# Reshaping a minibinder against the endoribonuclease YbeY

The starting design is an 83-residue minibinder that lies across a strand and a neighbouring helix of its target, the endoribonuclease YbeY from Candidatus Cloacimonadota. All structures and binding effects here are computed, and none has been measured.

Target sequence: MNSLELIGETIIPESEQEKIAELICSQEDPEHSYQICVKTVDSETMKHYNKRYRGLNETTDILSFITADLPACAIEERDEEDGFSAKPVRICDIIIDIKRLFQQKGIRTLEEEYRAVLIHGLLHLVGYDHIRSADAEKMNKKEEYYLKQTQGEI

Starting binder sequence: GSLPPELRLSEKEFEEVMKKVNKELKKLDEKGELAKSNFVDVKVSKKIAEKVLNDIREEISPFLMAYEDKNGNWWVRHAVPRQ

Structure prediction before any mutation:
């Protein structure tokens, strides 16, 4: 079971963001339970984070990272059929600059841009990257897939 | 509720920790291993590690963790950010 909590301005309902996170995390990494905090921040705060945590003098629309890896908890009540244990947990943060999304969205609605950026961040959490061109192509295909899958859900 | 300033990680102390972190992140990037790494660990003094643990308890620095290894060395662990 994966979870998502939103702190800050709401562009997409928290419950919809949680459904998107559940879809991506369960399909791409069923071996972990992800607990995700999405924080919407102003551009000054995002510049501060990007400088401090990436060492870059650039603004960015999103930062995502795994804050902690927690081992699976053993179930205290054990019996012969206790092949059941909690999955290891990844505590995650996603930080989003809403003003930056508004500036970059072009012809998309803010909601459409936010969804695309959220999916991008979630794919990073489950292990995708775009540093090498081959990896970027794989990640782009996944982004397109999940955009299509989540646009049809209410 | 906050702790006295002398028990918390000062801005200068944070910058010094981050200099070490950024150096290790750069090494990972140059080796092509940054995408595979969720954390980097840097060696620090016990005093710095204790301040990091205090900041975690106060939720001031959620991106850092600290621990002591079996040899008595103290470490700060930094989450690798993705964009």
């Amino acid at each position: 079971m994966n979870s998502l909590e939103l702190i800050g301005e709401t562009i997409i309902p928290e419950s919809e963001q949680e459904k998107i996170a559940e879809l991506i995390c369960s399909q791409e990494d069923p071996e972990h339970s992800y607990q995700i905090c999405v924080k919407t921040v102003d551009s000054e705060t995002m510049k501060h984070y990007n400088k401090r945590y990436r060492g870059l003098n650039e603004t960015t629309d999103i930062l995502s990272f795994i804050t902690a890896d927690l081992p699976a908890c053993a179930i205290e009540e054990r019996d012969e059929e206790d092949g059941f244990s909690a999955k290891p947990v990844r505590i995650c943060d996603i930080i989003i600059d809403i003003k930056r999304l508004f500036q970059q969205k072009g012809i998309r609605t803010l909601e459409e841009e936010y969804r695309a950026v959220l999916i991008h961040g979630l794919l990073h959490l489950v292990g995708y990257d775009h540093i090498r061109s081959a990896d970027a192509e794989k990640m782009n295909k996944k982004e397109e897939y999940y955009l299509k899958q989540t646009q049809g859900e209410i | 509720g906050s702790l006295p300033p002398e028990l918390r990680l000062s801005e200068k102390e944070f910058e010094e920790v981050m200099k070490k972190v950024n150096k290790e992140l750069k090494k990972l990037d140059e080796k092509g291993e940054l995408a595979k790494s969720n954390f980097v660990d840097v060696k620090v003094s016990k005093k710095i590690a204790e301040k990091v643990l205090n900041d975690i308890r106060e939720e001031i620095s959620p991106f850092l963790m600290a621990y002591e290894d079996k040899n008595g060395n103290w470490w700060v662990r930094h989450a690798v950010p993705r964009q």

Along the target helix, binder Glu11 forms a salt bridge with Arg52, while binder Phe14 and Met18 lean against Tyr53. Binder Phe63 sits among the target's aromatic side chains, and binder Phe39 covers the strand from Ile66 to Asp69. At the binder's tail, Arg82 pairs backbone to backbone with target Ser64, and Gln83 reaches a cluster of target histidines.

Each new design is built on the best design so far and compared with it. Substitutions carry forward only when they bring a predicted gain.

## Design 1: Asn38 to Val

Binder Asn38 sits in a loop against target Ile66. Does nonpolar valine suit that neighbour better?

Result: Predicted affinity is about the same. Val38 still touches Ile66, and binder Phe63 picks up target Thr67, to no clear benefit.

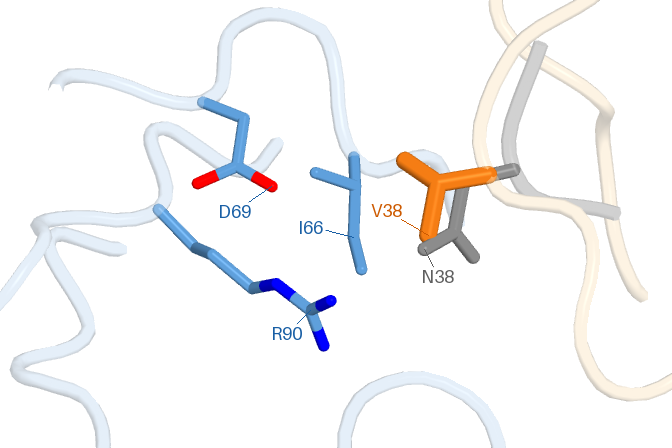
Asn38 to Val, with the old side chain gray, the new one orange, and target Ile66, Asp69 and Arg90 blue. These views use one predicted model apiece and draw its polar contacts as dashes; the discussion ignores those that don't recur across predictions.

## Design 2: Leu34 to Ala

Leu34, in the same binder loop, only grazes target Ile131. What happens when it shrinks to alanine?

Result: The substitution is predicted to be tolerated, without a gain. The modelled placement is uncertain, so contacts cannot explain the outcome.

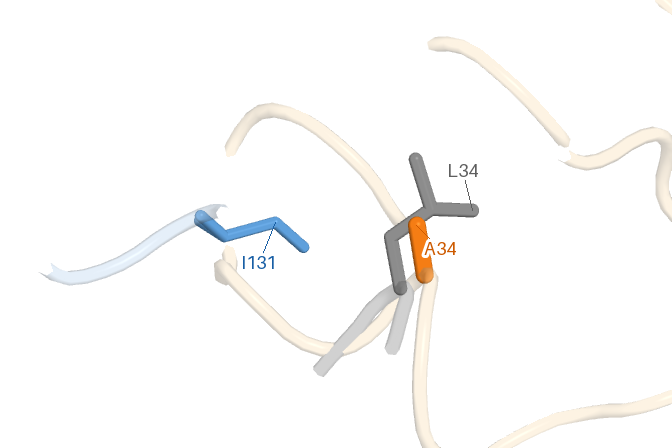
Leu34 to Ala beside target Ile131.

## Design 3: Pro81 to Ile

Pro81, in the binder's tail, rests against target Tyr53, Arg54 and Phe65. How does isoleucine fare in place of its rigid ring?

Result: Predicted affinity is higher, and this becomes the best design so far. Ile81 touches target Arg54 and Leu63. Its branched side chain may reach nonpolar surface that proline misses, and removing the ring may also help the tail settle.

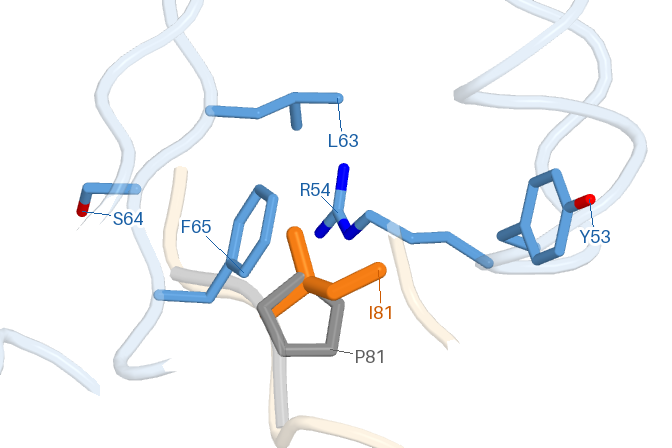
Pro81 to Ile among target Tyr53, Arg54, Leu63 and Phe65.

## Design 4: Lys47 to Glu and Ile81 to Pro

Binder Lys47, on the second helix, has no lasting target contact, while Ile81 meets target Arg54 and Leu63. What follows from reversing the charge at 47 and restoring proline at 81?

Result: The pair brings a predicted loss. Pro81 touches target Arg54 and Phe65 but misses Leu63, and binder Phe63 loses target Ile95. Given Design 3, proline is the likelier cause, though Glu47 is not tested alone.

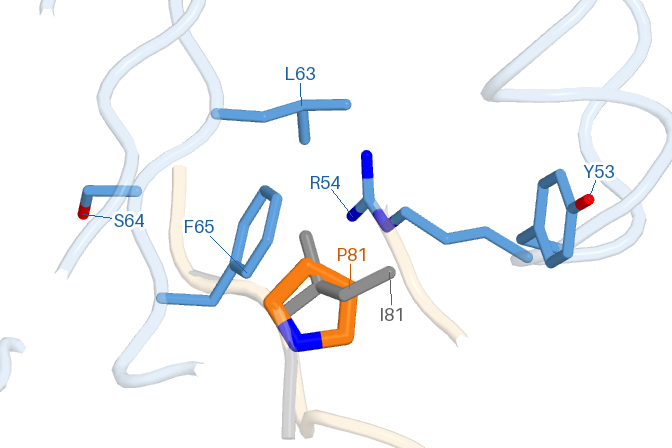
Ile81 to Pro near target Arg54, Leu63 and Phe65.

## Design 5: Pro62 to Val and Ile81 to Asp

Binder Pro62 lies in a loop against target Tyr49, and Ile81 contacts target Arg54 and Leu63. Can valine and aspartate take their places?

Result: Predicted affinity is far lower, and no reliable bound arrangement emerges. Aspartate could in principle pair with Arg54, but a charge beside Leu63 may be costly. Removing Pro62 could also loosen its loop, and the two effects cannot be separated.

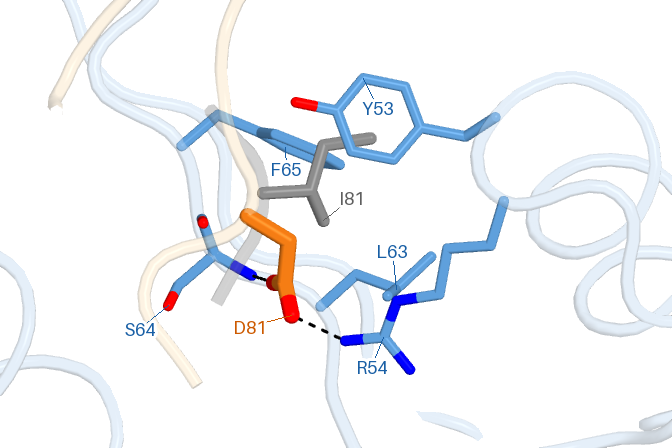
Ile81 to Asp with target Arg54, Leu63 and Phe65.

## Design 6: Phe39 to Arg and Val80 to Phe

Phe39, on the binder's first strand, spans target Ile66, Thr67, Ala68 and Asp69. Binder Val80 just brushes target Ser64 and Phe65. What do a positive charge at 39 and an aromatic ring at 80 do?

Result: The combination is predicted to be very damaging, and the model cannot place the binder with confidence. Arginine may be a poor cover for the strand, or Phe80 may crowd the tail, or both.

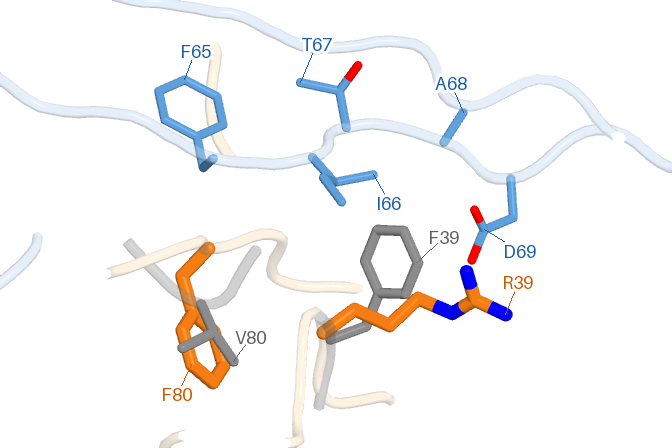
Phe39 to Arg and Val80 to Phe, laid onto the earlier design's pose beside target Phe65 through Asp69.

## Design 7: Val80 to Thr and Gln83 to Tyr

Binder Val80 lies at the edge of target Ser64 and Phe65. The binder's terminal Gln83 hydrogen-bonds to target Arg54 and Thr60 through its side chain, and to His120, His124 and His130 through its backbone. How do threonine and tyrosine compare?

Result: This design is less likely to bind, by the model. Thr80 sits much as valine does. Tyr83 leans on Arg54 but loses the side-chain hydrogen bonds and the backbone bond to His120, while binder Ile81 slips off Arg54. The ring may be too bulky for this polar site, though Thr80 could contribute.

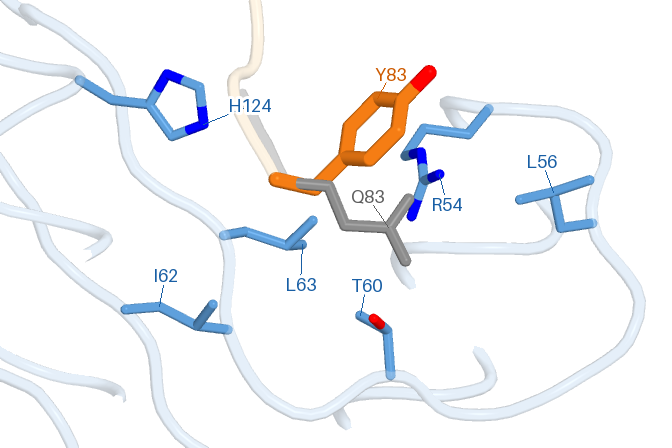
Gln83 to Tyr near target Arg54, Thr60 and His124.

## Design 8: Arg57 to Glu

Arg57, on the binder's second helix, makes no consistent contact with the target. Does reversing its charge matter?

Result: Predicted affinity is essentially unchanged. Glu57 finds no steady partner either, which probably explains the indifference.

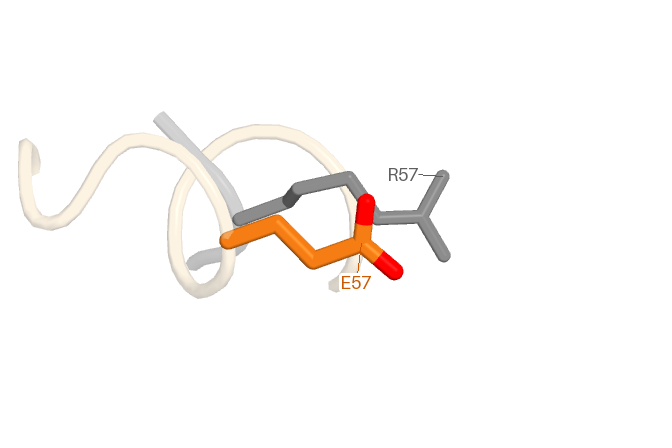
Arg57 to Glu, with no target residue close enough to draw.

## Design 9: Leu64 to Val and Gln83 to Ser

Leu64, on the binder's second strand, touches target Tyr53, and binder Gln83 bonds to target Arg54, Thr60 and the histidines. What if both side chains get shorter?

Result: The pair is predicted to be tolerated but no better, so neither is kept. Val64 touches target Thr67 instead, and Ser83 keeps bonds to Arg54, His124 and His130. Target Tyr53 loses binder Phe14 and Ser61 but gains Pro62, which leaves target Tyr49. New contacts with target Ile131 and Lys39 may help offset the losses.

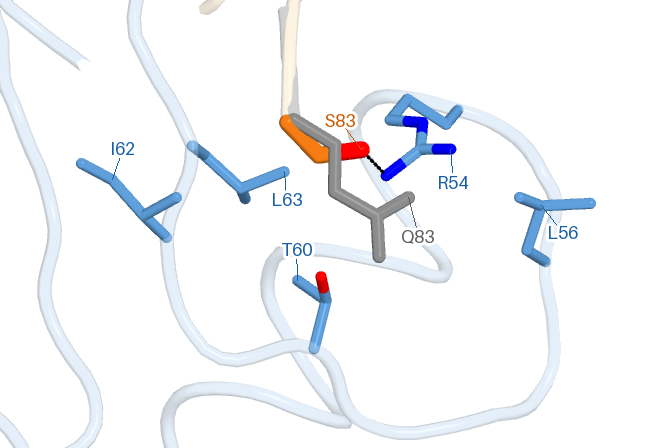
Gln83 to Ser near target Arg54, Thr60 and Ile62.

## Design 10: Asn38 to Phe and Ser61 to His

Binder Asn38 touches target Ile66, and binder Ser61 hydrogen-bonds to target Tyr53. Do rings at these loop positions change anything?

Result: There is no clear predicted gain or loss. Phe38 reaches target Arg90 as well as Ile66, His61 keeps the hydrogen bond, and binder Pro62 also meets Tyr53. Touching more surface does not necessarily raise predicted affinity.

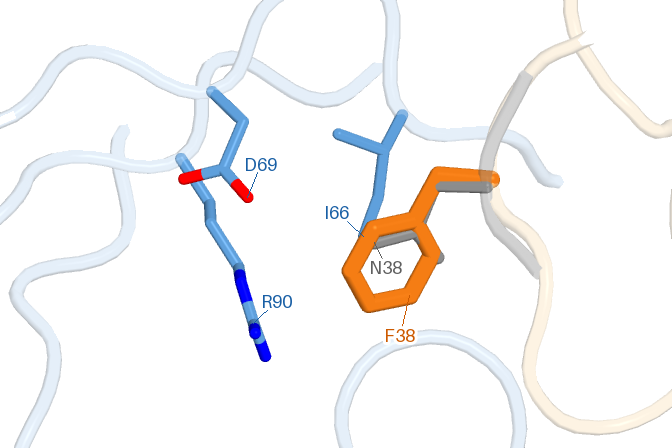
Asn38 to Phe beside target Ile66, Asp69 and Arg90.

## Design 11: Asn38 to Val

Binder Asn38 still rests on target Ile66. How does valine fare now that the binder carries Ile81?

Result: This time predicted affinity is lower. Val38 keeps the Ile66 contact, so the contacts do not explain the difference from Design 1.

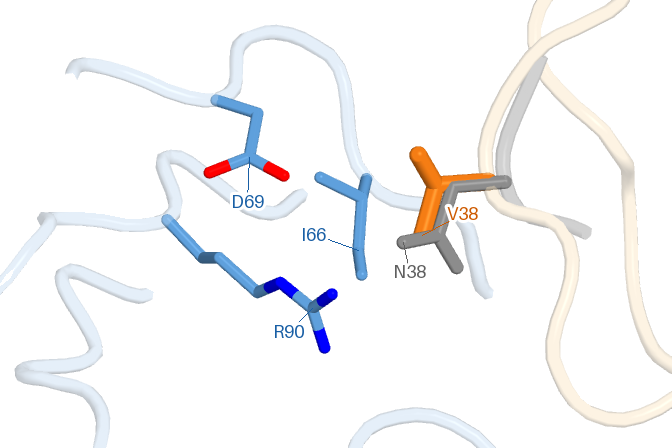
Asn38 to Val beside target Ile66, Asp69 and Arg90.

## Design 12: Ala35 to Ser

Binder Ala35 sits in a loop against target Asp129. What does adding a hydroxyl group do?

Result: The design is about as likely to bind as before, by the model. Ser35 keeps the contact and adds a hydrogen bond to Asp129. That bond may simply replace ones both groups would otherwise make with water.

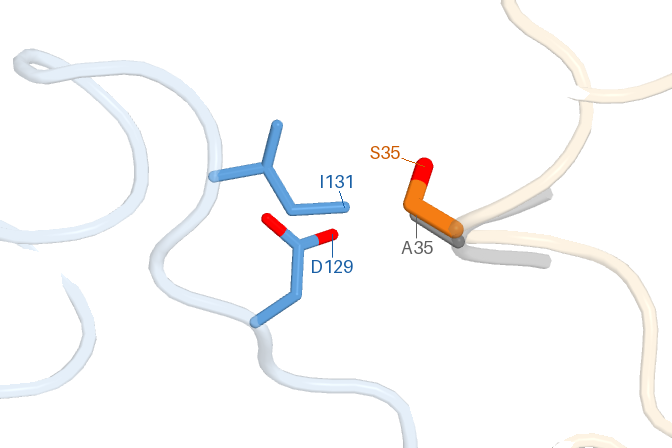
Ala35 to Ser next to target Asp129 and Ile131.

## Design 13: Ala79 to Trp and Gln83 to Leu

Ala79, on the binder's third strand, touches target Phe65, while the side chain of binder Gln83 bonds to target Arg54 and Thr60. Does this region suit more hydrophobic residues?

Result: The substitutions are predicted to be damaging. Trp79 reaches target Thr67 as well as Phe65, but binder Phe39 loses target Ala68. Leu83 retains the backbone bonds to the histidines, yet its side chain cannot hydrogen-bond. Either crowding by tryptophan or the missing polar bonds could be responsible.

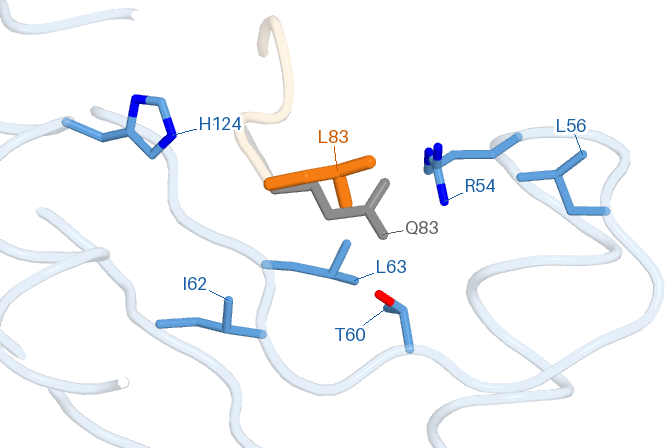
Gln83 to Leu near target Arg54, Thr60 and His124.

## Design 14: Phe39 to Leu and Phe63 to Asp

Binder Phe39 covers target Ile66 through Asp69, and binder Phe63 nestles among target Tyr49, Tyr53, Phe65 and Ile95. Can leucine and aspartate stand in for these rings?

Result: Predicted affinity falls. Leu39 touches only Thr67, and Asp63 only Tyr53, with which it forms a hydrogen bond. Binder Glu11 loses its salt bridge, and binder Phe14 and Ser61 lose Tyr53. Reduced nonpolar coverage is a plausible cause, though neither substitution is isolated.

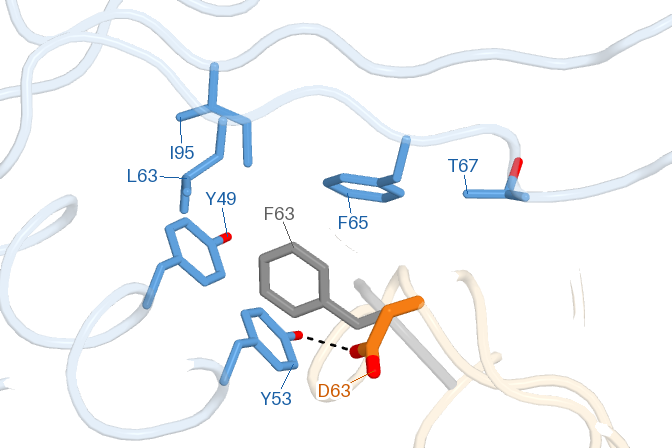
Phe63 to Asp among target Tyr49, Tyr53, Phe65 and Ile95.

## Design 15: Met65 to Leu

Met65, on the binder's second strand, makes only glancing contact with target Thr67. Does branched leucine make a difference?

Result: Predicted affinity holds steady. Leu65 has no persistent target contact, suggesting that this position contributes little to the interface.

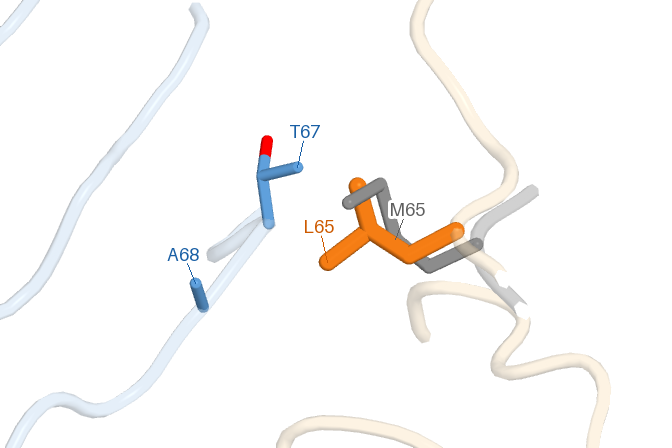
Met65 to Leu near target Thr67 and Ala68.

## Design 16: Phe63 to Val and Gln83 to Ser

Binder Phe63 contacts target Tyr49, Tyr53, Phe65 and Ile95, and binder Gln83 bonds to target Arg54, Thr60 and the histidines. What if each becomes smaller while staying nonpolar or polar, respectively?

Result: The predicted gain is large, making this the best design so far. Val63 keeps the aromatic neighbours but misses Ile95. Ser83 bonds to Thr60 and the backbone of target Ile62, while its own backbone still holds the histidines.

The binder loop before Val63 also shifts its contacts. Glu59 and Ile60 engage target Tyr49 as Pro62 leaves it, the Ile60 backbone bonds to target Lys39, and Ser61 releases Tyr53. A better-seated tail or loop may explain the gain. Since Ser83 brings no net benefit alongside Val64 in Design 9, the credit belongs to the pair.

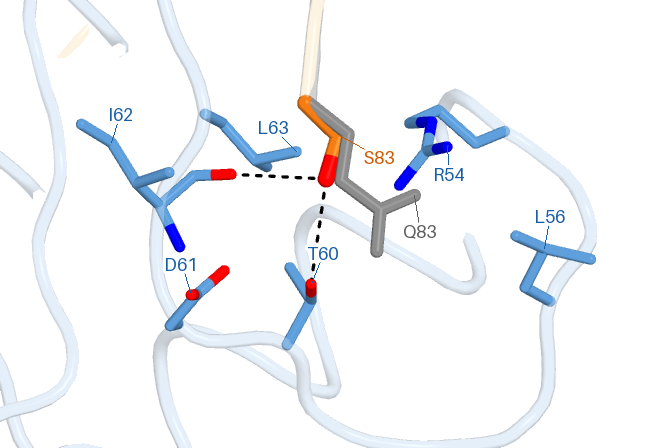
Gln83 to Ser with target Arg54, Thr60, Asp61 and Ile62.

## Design 17: Leu7 to Gly and Glu68 to Gln

Neither binder Leu7, in a loop, nor Glu68, on the second strand, stays in touch with the target. What comes of removing one side chain and neutralizing the other?

Result: Together they are predicted to be tolerated, with no advantage. Both positions remain off the interface, which is probably why.

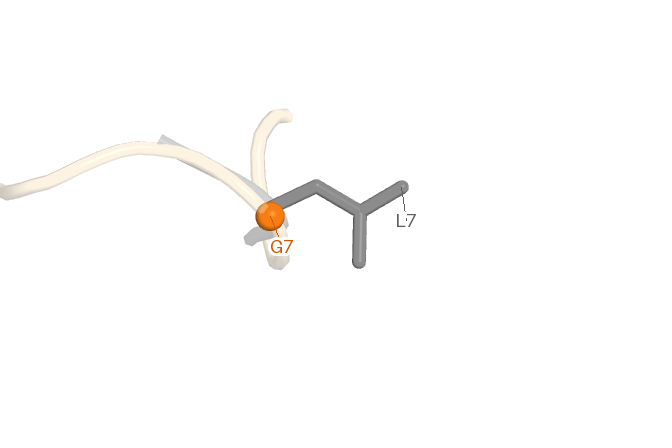
Leu7 to Gly, with no target residue near enough to show.

## Design 18: Leu9 to Ile and Val63 to Phe

Binder Leu9, in a loop, has no stable target contact, and Val63 touches target Tyr49, Tyr53 and Phe65. How do isoleucine at 9 and a return to phenylalanine at 63 fare alongside Ser83?

Result: The pair is predicted to be advantageous and is kept. Ile9 skims target Arg52, and Phe63 regains target Ile95. Binder Glu59 moves its hydrogen bond from Tyr49 to Tyr53, binder Ser61 leaves Tyr49, and binder Leu34 and Pro62 meet target Ile131 and Thr67, respectively. The ring probably fills the hydrophobic patch more fully, though Ile9 may contribute. This also hints that valine itself is not essential to the gain in Design 16.

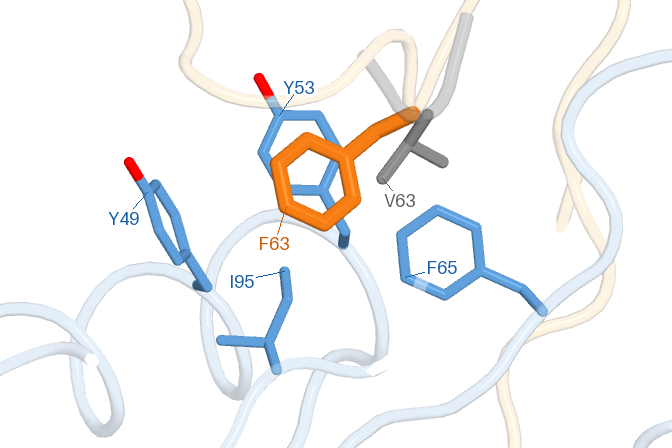
Val63 to Phe among target Tyr49, Tyr53, Phe65 and Ile95.

## The final design: Leu9 to Ile, Pro81 to Ile and Gln83 to Ser

Design 18 is the best overall, with far higher predicted affinity than the starting design and a confidently modelled interface.

Final binder sequence: GSLPPELRISEKEFEEVMKKVNKELKKLDEKGELAKSNFVDVKVSKKIAEKVLNDIREEISPFLMAYEDKNGNWWVRHAVIRS

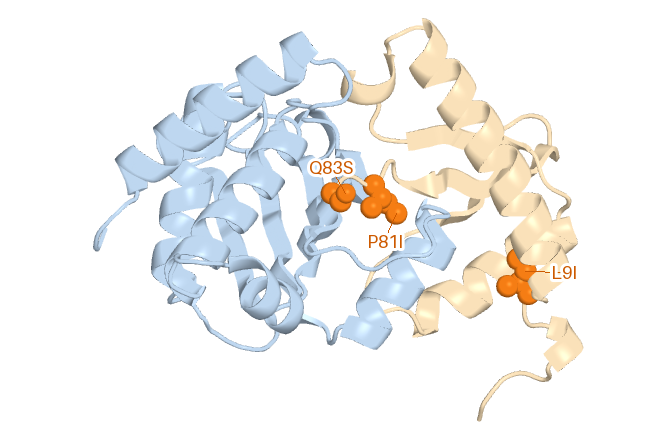
The whole final complex, with the target pale blue, the binder pale orange and side chains that differ from the start as orange spheres.

## What this target wants from a binder

The predictions favor nonpolar cover over target Tyr49, Tyr53, Phe65 and Ile95. Binder Phe63 supplies it, with valine also workable, while binder Phe14, Met18 and Leu64 gather around Tyr53, next to the salt bridge from binder Glu11 to target Arg52. Binder Phe39 covers the target strand, and both designs that replace it show predicted losses, though each carries another substitution.

In the binder's tail, the clearest preference is isoleucine over proline at 81, where it reaches target Leu63. Position 83 appears to suit a small polar side chain: in the final complex, Ser83 bonds to target Arg54 while its backbone holds His120, His124 and His130. Binder Arg82 keeps its backbone pairing with target Ser64.

On the evidence of paired substitutions, the predictions disfavor charges at binder positions 39, 63 and 81, bulky rings at 79 and 80, and tyrosine or leucine at 83. Substitutions confined to positions away from the target bring no predicted gain, and neither do extra contacts from binder positions 35 and 38.